# Tuning a minibinder against a DsrE family protein

The target, a DsrE family protein from Bacillales: MKKVAIIIHASENEMGRALHGLLYAQELHDAKHDVKLYFDGMGTVWVKLFEDPSHMLNPLYKAVKATGVIAGICQSCASSFGVTEEVVSSGITPLAESEGHLSLEKLIAADYQIMIL

The starting design, a 65-residue minibinder: GPISRAESRREARRYLRVLSRSLAREGHVLTPRLIKLVRMIFAKFPDEAEARRKVDELAEVFYNQ

Folding the sequences together gives this model.
């Protein structure tokens, strides 16, 4: 069993990276690894896009969300990219662990391998 | 409008044959994971033309991004 943190930074124009973030999280979770999925930086926009019921990846996103692997979203970044309302609606935990951002050190200290997409 | 699950599955099967041939011409293999995603799209989006357009975009993203 491995511990893996997947952090989506993919911009709105990089749907392939965001897609693979969901796919890797699902694969690793199904293989019984300890998986945490985060949205950070420009990647915070994907909460808005994925929560849209008309988005083509909405069904995959909902399946991944139902597993419980989505652990948080950077609060400061979500604010900077204008998706705070969508974060609230999503129920995903906004994280302000390190000066308004999620804490990478916390993940490293807990022995998570870090994958940034 | 809404369609039955059986109808959605038939639409997905028909389009998967088309997609498989198209992908093969580009050197890509239709994988079980992509098949599952295609089925999810046809189940979610009952308008067949819309579902086909979304699947085309998905395949492009899946292999080229």
């Amino acid at each position: 069993m491995k511990k893996v943190a997947i952090i989506i930074h993919a911009s709105e124009n990089e749907m392939g990276r965001a897609l693979h973030g969901l796919l890797y999280a699902q694969e690793l979770h199904d293989a019984k690894h300890d998986v945490k999925l985060y949205f950070d930086g420009m990647g915070t926009v994907w909460v808005k896009l994925f929560e849209d019921p008309s988005h083509m990846l909405n069904p995959l996103y909902k399946a991944v969300k139902a597993t419980g692997v989505i652990a948080g979203i950077c609060q400061s970044c979500a604010s900077s990219f204008g998706v705070t309302e969508e974060v609230v609606s999503s129920g995903i935990t906004p994280l302000a662990e390190s000066e308004g951002h999620l804490s990478l050190e916390k993940l490293i200290a807990a022995d998570y391998q870090i994958m940034i997409l | 409008g809404p369609i039955s699950r059986a109808e959605s599955r038939r639409e997905a099967r028909r389009y998967l044959r088309v997609l498989s041939r198209s992908l093969a011409r580009e050197g890509h293999v239709l994988t079980p994971r992509l098949i599952k995603l295609v089925r999810m799209i046809f189940a979610k989006f009952p308008d067949e033309a819309e579902a086909r357009r979304k699947v085309d975009e998905l395949a492009e993203v899946f292999y080229n991004q």

The target's site combined hydrophobic side chains (Met15, Leu19, Leu23, Leu57, Pro59 and Leu60) with acidic Glu27 and Asp30 and a loop running from Pro53 to Met56. The binder approached it mainly through its second and third helices.

Every structure here is a model, and whether a swap strengthened, weakened or maintained binding was decided by computation, not experiment. Each variant was built on and compared with the template, meaning the best design up to that point. Swaps always refer to the binder.

## 1. L37F

L37F came out far behind in the prediction. Leu37, in the binder's second helix, had rested against the target's Leu60, and with phenylalanine the complex could no longer be modelled reliably. Both side chains are hydrophobic, so the likely problem was shape: a rigid ring may not fit where leucine did.

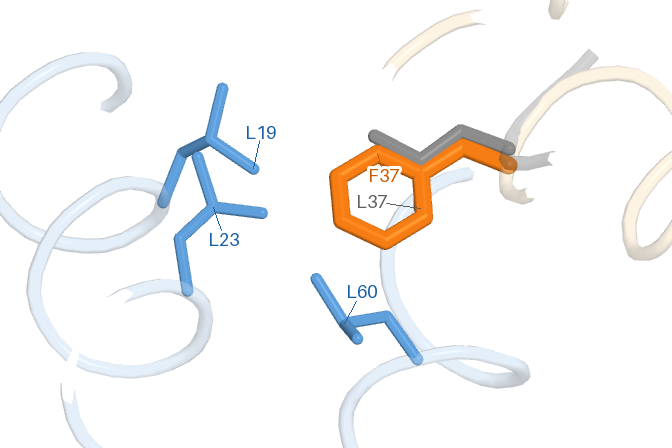
L37F near the target's Leu19, Leu23 and Leu60, with the old side chain in gray, the new one in orange and target residues in blue. Each close-up shows one of several predicted models, with close polar atoms joined by dashes; a bond that most other predictions lack is treated as absent in the text.

## 2. R33K/M40K

R33K/M40K was predicted to bind more weakly. In the second helix, Lys33 kept arginine's salt bridge to the target's Glu27 but lost its packing against Leu23. Met40 had covered the target's Pro59 and Leu60, which Lys40 only grazed, along with Ala63.

The binder's Phe45 also lost the target's Met56, while its Gln65 settled against Gly16. A charge beside a hydrophobic patch was a plausible cost, though the two swaps could not be separated.

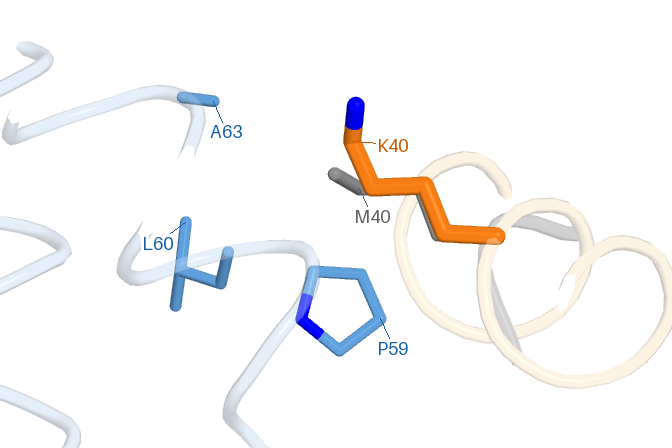
M40K beside the target's Pro59, Leu60 and Ala63.

## 3. E57V

E57V left predicted binding essentially unchanged. Glutamate and valine at this third-helix position both lay against the target's Met56, suggesting that the contact did not need a charge. The template kept Glu57.

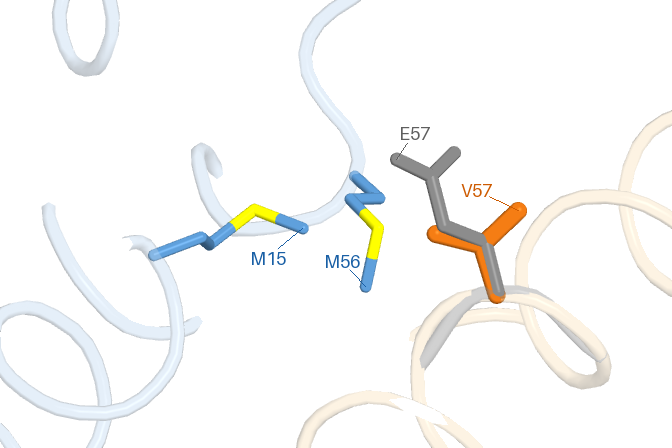
E57V with the target's Met15 and Met56.

## 4. L58F/F62M

The double swap L58F/F62M ranked much lower. In the third helix, Leu58 had packed against the target's Met56, and Phe62 had brushed Leu19 and Leu23. The variant had no trustworthy binding geometry. Added bulk at 58, the missing ring at 62, or both could have been responsible.

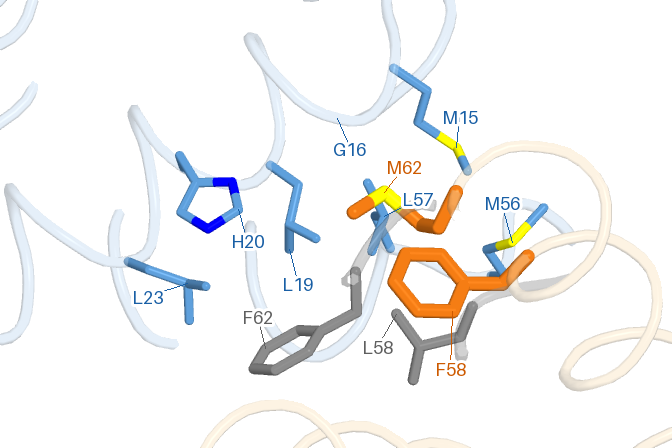
L58F/F62M among the target's Met15, Gly16, Leu19, His20, Leu23, Met56 and Leu57.

## 5. R33H/K54H

With R33H/K54H, the modelled interaction got weaker. Arg33 had paired with the target's Glu27, while Lys54, in the third helix, had hydrogen-bonded to the backbone of the target's Ser54 and leaned on Met56. Histidine is shorter and mostly neutral, so it may have replaced neither well. The variant's placement was too uncertain to tell.

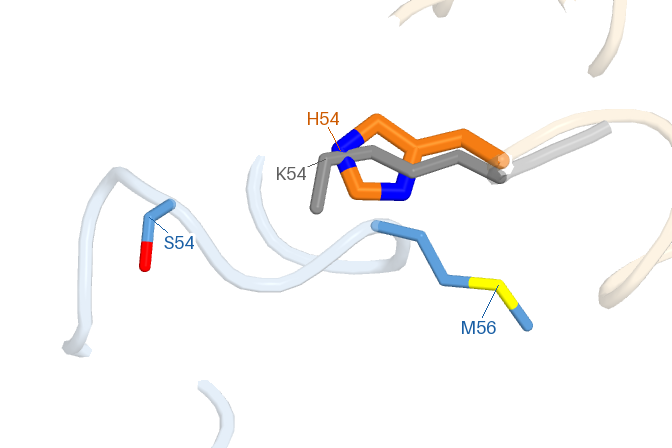
K54H next to the target's Ser54 and Met56.

## 6. I41L/V61I

I41L/V61I was predicted to impair binding. In the second helix, Leu41 pressed on the target's Met56, which isoleucine had hardly reached. In the third, Ile61 retained valine's contact with the target's Met15. The binder's Gln65 gained packing on the target's Gly16, and its Phe45 lost Ser54. These mixed changes did not clearly explain the decline.

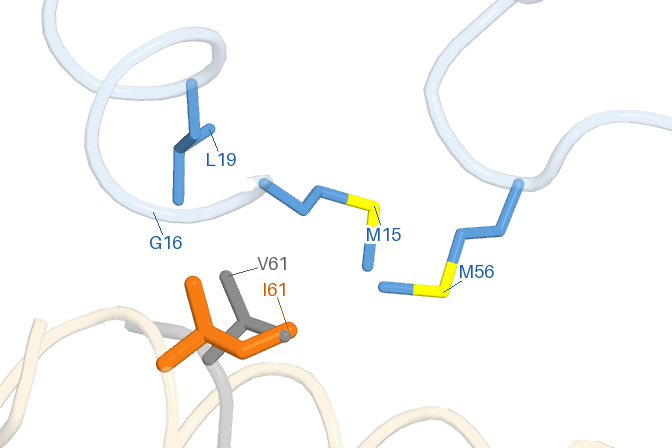
V61I with the target's Met15, Gly16, Leu19 and Met56.

## 7. R33K/L58A

R33K/L58A came out ahead in the prediction and became the template. Lys33 again held the salt bridge to the target's Glu27 without packing on Leu23, and Ala58 kept only a faint contact with the target's Met56.

The gains appeared elsewhere: the binder's Leu37 reached the target's Leu57, and its Val61 reached Leu19. Trimming position 58 may have let the helices settle closer, although neither swap was tested alone. R33K had now featured in both a loss and a gain, so its own contribution remained unknown.

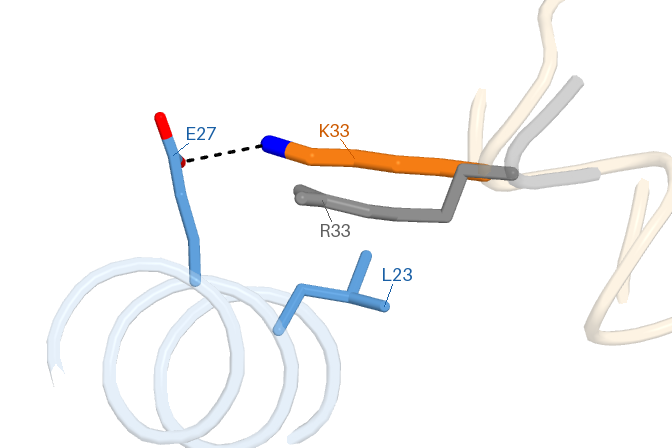
R33K beside the target's Leu23 and Glu27.

## 8. K36Y/M40E

K36Y/M40E fell far behind in the prediction. Lys36, in the second helix, had only skimmed the target's Gln26, whereas Met40 had covered Pro59 and Leu60. No dependable complex emerged. Burying a carboxylate against those nonpolar residues would be costly, echoing the lysine in variant 2, but the tyrosine may also have contributed.

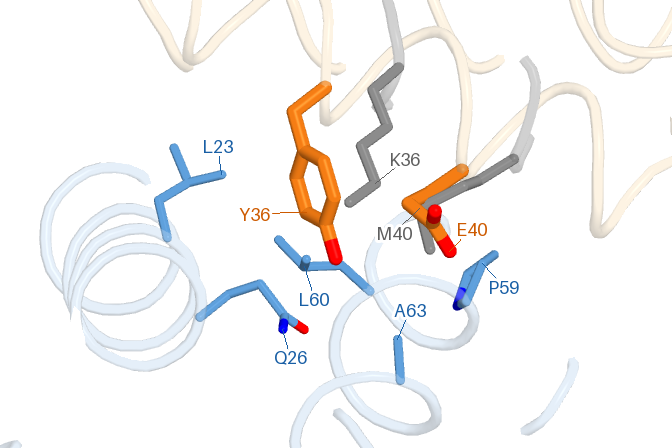
K36Y/M40E near the target's Leu23, Gln26, Pro59, Leu60 and Ala63.

## 9. V29T

V29T ranked about level with the template and was not adopted. Neither side chain at this binder loop position touched the target consistently. Threonine resembles valine in shape, and its hydroxyl apparently mattered little here.

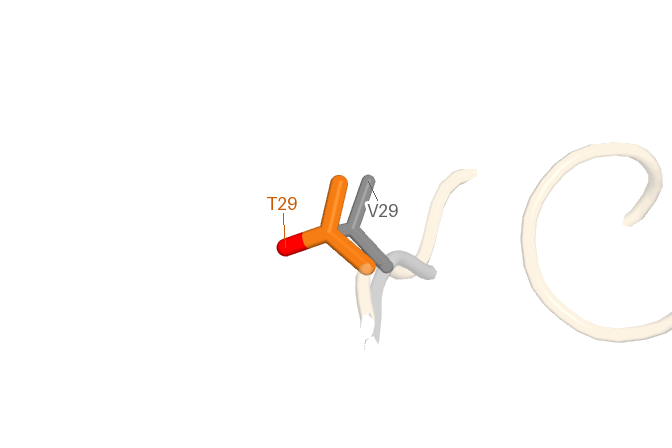
V29T, with no target residue close enough to be drawn.

## 10. I41V

I41V was predicted to bind far more weakly. Ile41 had made only glancing contact with the target's Met56 and Pro59, yet removing one methyl group left the binder without a reliable placement. Those contacts did not account for such a large effect. Isoleucine's exact shape may have supported the binder's own packing, which would also fit the leucine result in variant 6.

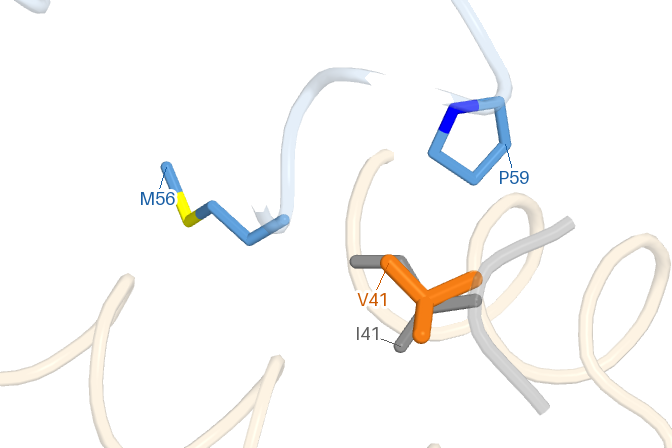
I41V with the target's Met56 and Pro59.

## 11. E26D/M40Q

The modelled interaction got much weaker with E26D/M40Q, and its geometry became uncertain. Glu26, in the binder's first helix, had no lasting target contact, though aspartate could have destabilized that helix. Glutamine is about as long as methionine but would present a polar amide to the target's Pro59 and Leu60. Each polar replacement at 40 had thus accompanied a loss, always alongside another swap.

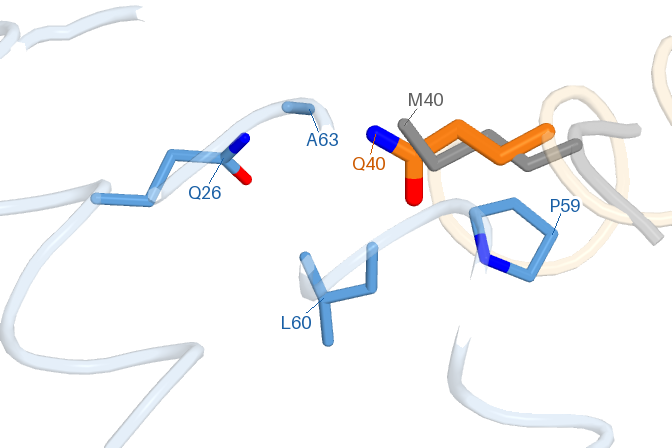
M40Q near the target's Gln26, Pro59, Leu60 and Ala63.

## 12. V61H

V61H ranked lower. His61 still touched the target's Met15 but exchanged Leu19 for Gly16. The binder also engaged the target's His20, through a backbone hydrogen bond from Phe62 and packing from Gln65. These additions evidently did not compensate, perhaps because a compact hydrophobic side chain suited the surface between the target's Met15 and Leu19 better than a larger, polar ring.

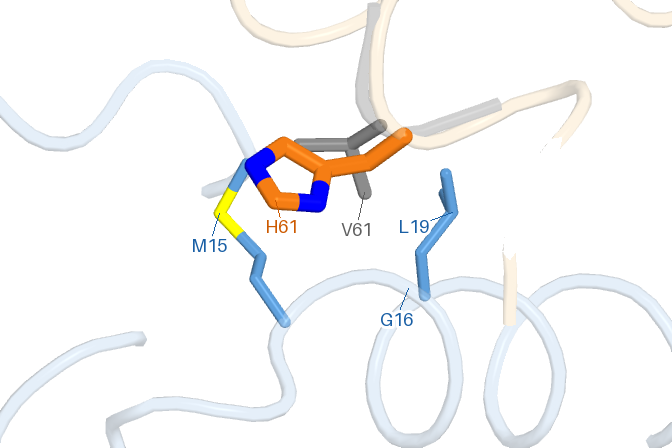
V61H beside the target's Met15, Gly16 and Leu19.

## 13. L37W/Q65S

L37W/Q65S was predicted to impair binding severely, leaving no credible docked arrangement. Leu37 had nestled against the target's Leu57 and Leu60, and the binder's terminal Gln65 had hydrogen-bonded to the backbone of the target's Met15 and Gly16. Tryptophan probably crowded position 37, as phenylalanine seemed to, while the shorter serine may have lost those hydrogen bonds.

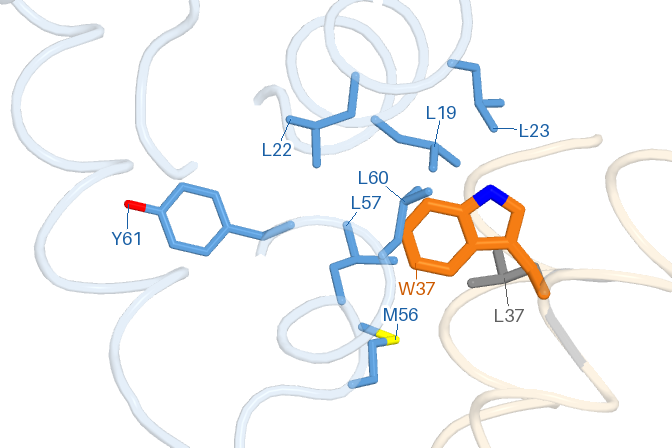
L37W, with the variant overlaid on the template's pose, among the target's Leu19, Leu22, Leu23, Met56, Leu57, Leu60 and Tyr61.

## 14. I41L/F45L

I41L/F45L ranked far lower. Phe45, in the loop after the binder's second helix, had lain against the target's Ser54 and Met56, with Ile41 lightly touching Met56 and Pro59. The model could not place the variant with confidence. Leucine offers less surface than a flat aromatic ring, but I41L had already appeared in a losing variant, so the blame could not be pinned on 45.

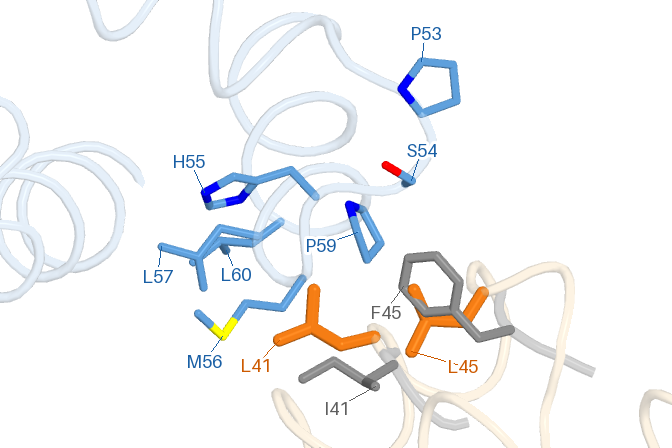
I41L/F45L, with the variant overlaid on the template's pose, near the target's Pro53, Ser54, His55, Met56, Leu57, Pro59 and Leu60.

## 15. K44Q

K44Q was predicted to bind more tightly and was carried forward. Late in the second helix, Lys44 had simply rested on the target's Pro59. Gln44 kept that contact and added hydrogen bonds to the target's Asn58, Lys62 and Pro53 backbone.

An amide can both donate and accept hydrogen bonds, whereas lysine's ammonium group only donates. That versatility, and perhaps the removal of a positive charge near the target's Lys62, probably explained the gain from this lone swap.

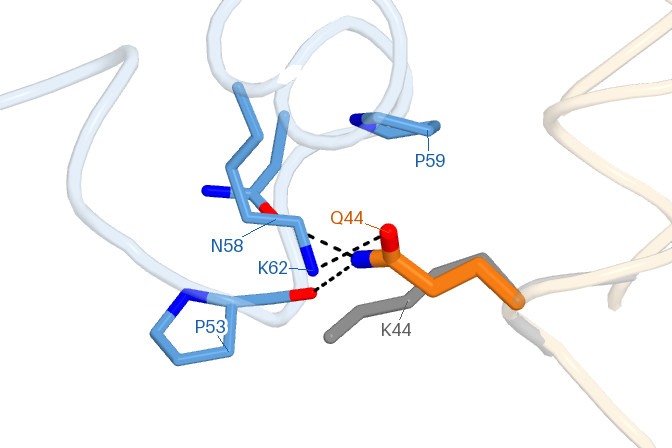
K44Q with the target's Pro53, Asn58, Pro59 and Lys62.

## 16. K36R/A58D

K36R/A58D came out far behind in the prediction, with no well-defined complex. Lys36 had been just within reach of the target's Gln26 and Asp30, and Ala58 of Leu19 and Met56. Arginine preserved the charge at 36, so an aspartate facing hydrophobic residues seemed the likelier cause, though it was not isolated.

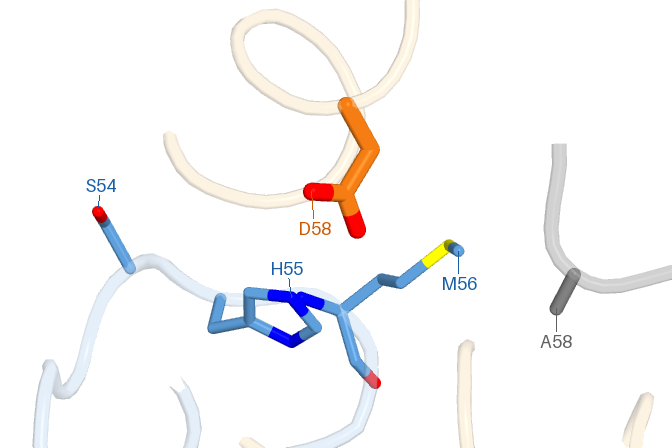
A58D, with the variant overlaid on the template's pose, beside the target's Ser54, His55 and Met56.

## 17. L37T/F62I

With L37T/F62I, the modelled interaction weakened sharply and the binder's position became unreliable. Leu37 had packed against the target's Leu57 and Leu60, and Phe62 by then sat on Leu19 and Leu23. Both replacements were smaller and branched close to the backbone, so they may have left gaps against these leucines and strained the helices.

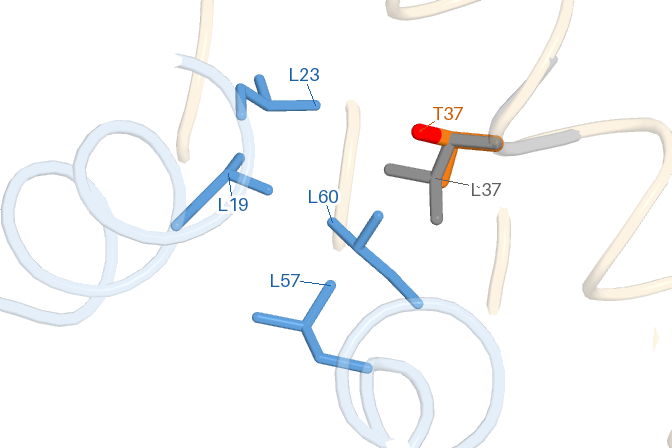
L37T, with the variant overlaid on the template's pose, near the target's Leu19, Leu23, Leu57 and Leu60.

## 18. M40L/F62Y

M40L/F62Y was predicted to improve binding and became the template. Leu40 maintained the packing on the target's Pro59 and Leu60, and Tyr62 maintained it on Leu19 and Leu23. The binder's unchanged Lys36 also formed a salt bridge with the target's Asp30.

Unlike earlier replacements at these positions, these kept 40 hydrophobic and 62 aromatic. A subtle adjustment of fit may have brought the charges together, but neither swap could be credited alone.

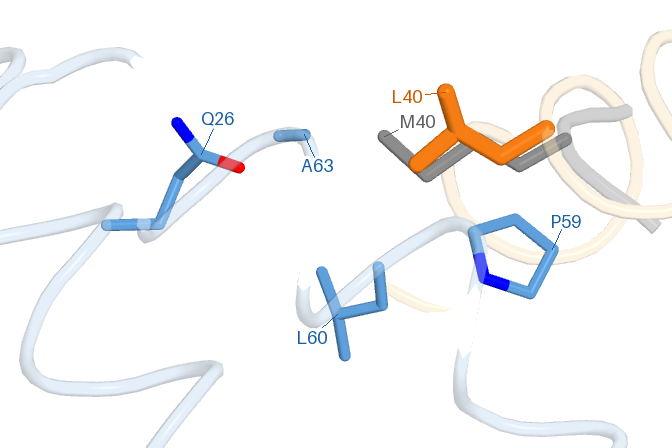
M40L near the target's Gln26, Pro59, Leu60 and Ala63.

## The resulting design

The best design overall carried R33K/M40L/K44Q/L58A/F62Y. It ranked far higher than the start, and its interface was predicted with confidence.

Its sequence: GPISRAESRREARRYLRVLSRSLAREGHVLTPKLIKLVRLIFAQFPDEAEARRKVDEAAEVYYNQ

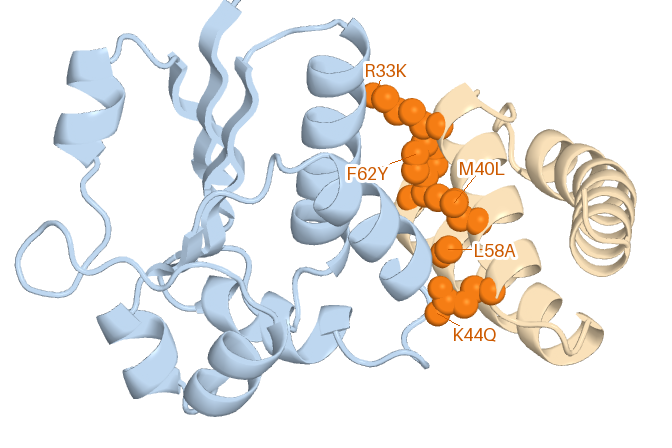
The final complex, with the target in pale blue, the binder in pale orange and side chains that differ from the start as orange spheres.

## What this target wants from a binder

The predictions favored a closely fitted hydrophobic center. The binder's Leu37 met the target's Leu57 and Leu60, Leu40 covered Pro59 and Leu60, Val61 sat on Met15 and Leu19, and an aromatic ring at 62 lay on Leu19 and Leu23. They also favored keeping the binder's Ile41 and Phe45, with a small alanine at 58.

Around that center, the models favored matched polar partners: the binder's Lys33 and Lys36 opposite the target's Glu27 and Asp30, and its Lys54 reaching the backbone of Ser54. The clearest single gain came from glutamine at binder position 44, bonding with the target's Pro53, Asn58 and Lys62. Binder positions 29 and 57 tolerated the swaps tried.

The predictions argued against aromatic or small polar residues at binder position 37, polar or charged ones at 40, bulk or charge at 58, histidine at 61 and departures from isoleucine at 41. Much of that evidence came from paired swaps, so the firmest warnings were L37F, I41V and V61H, each modelled alone.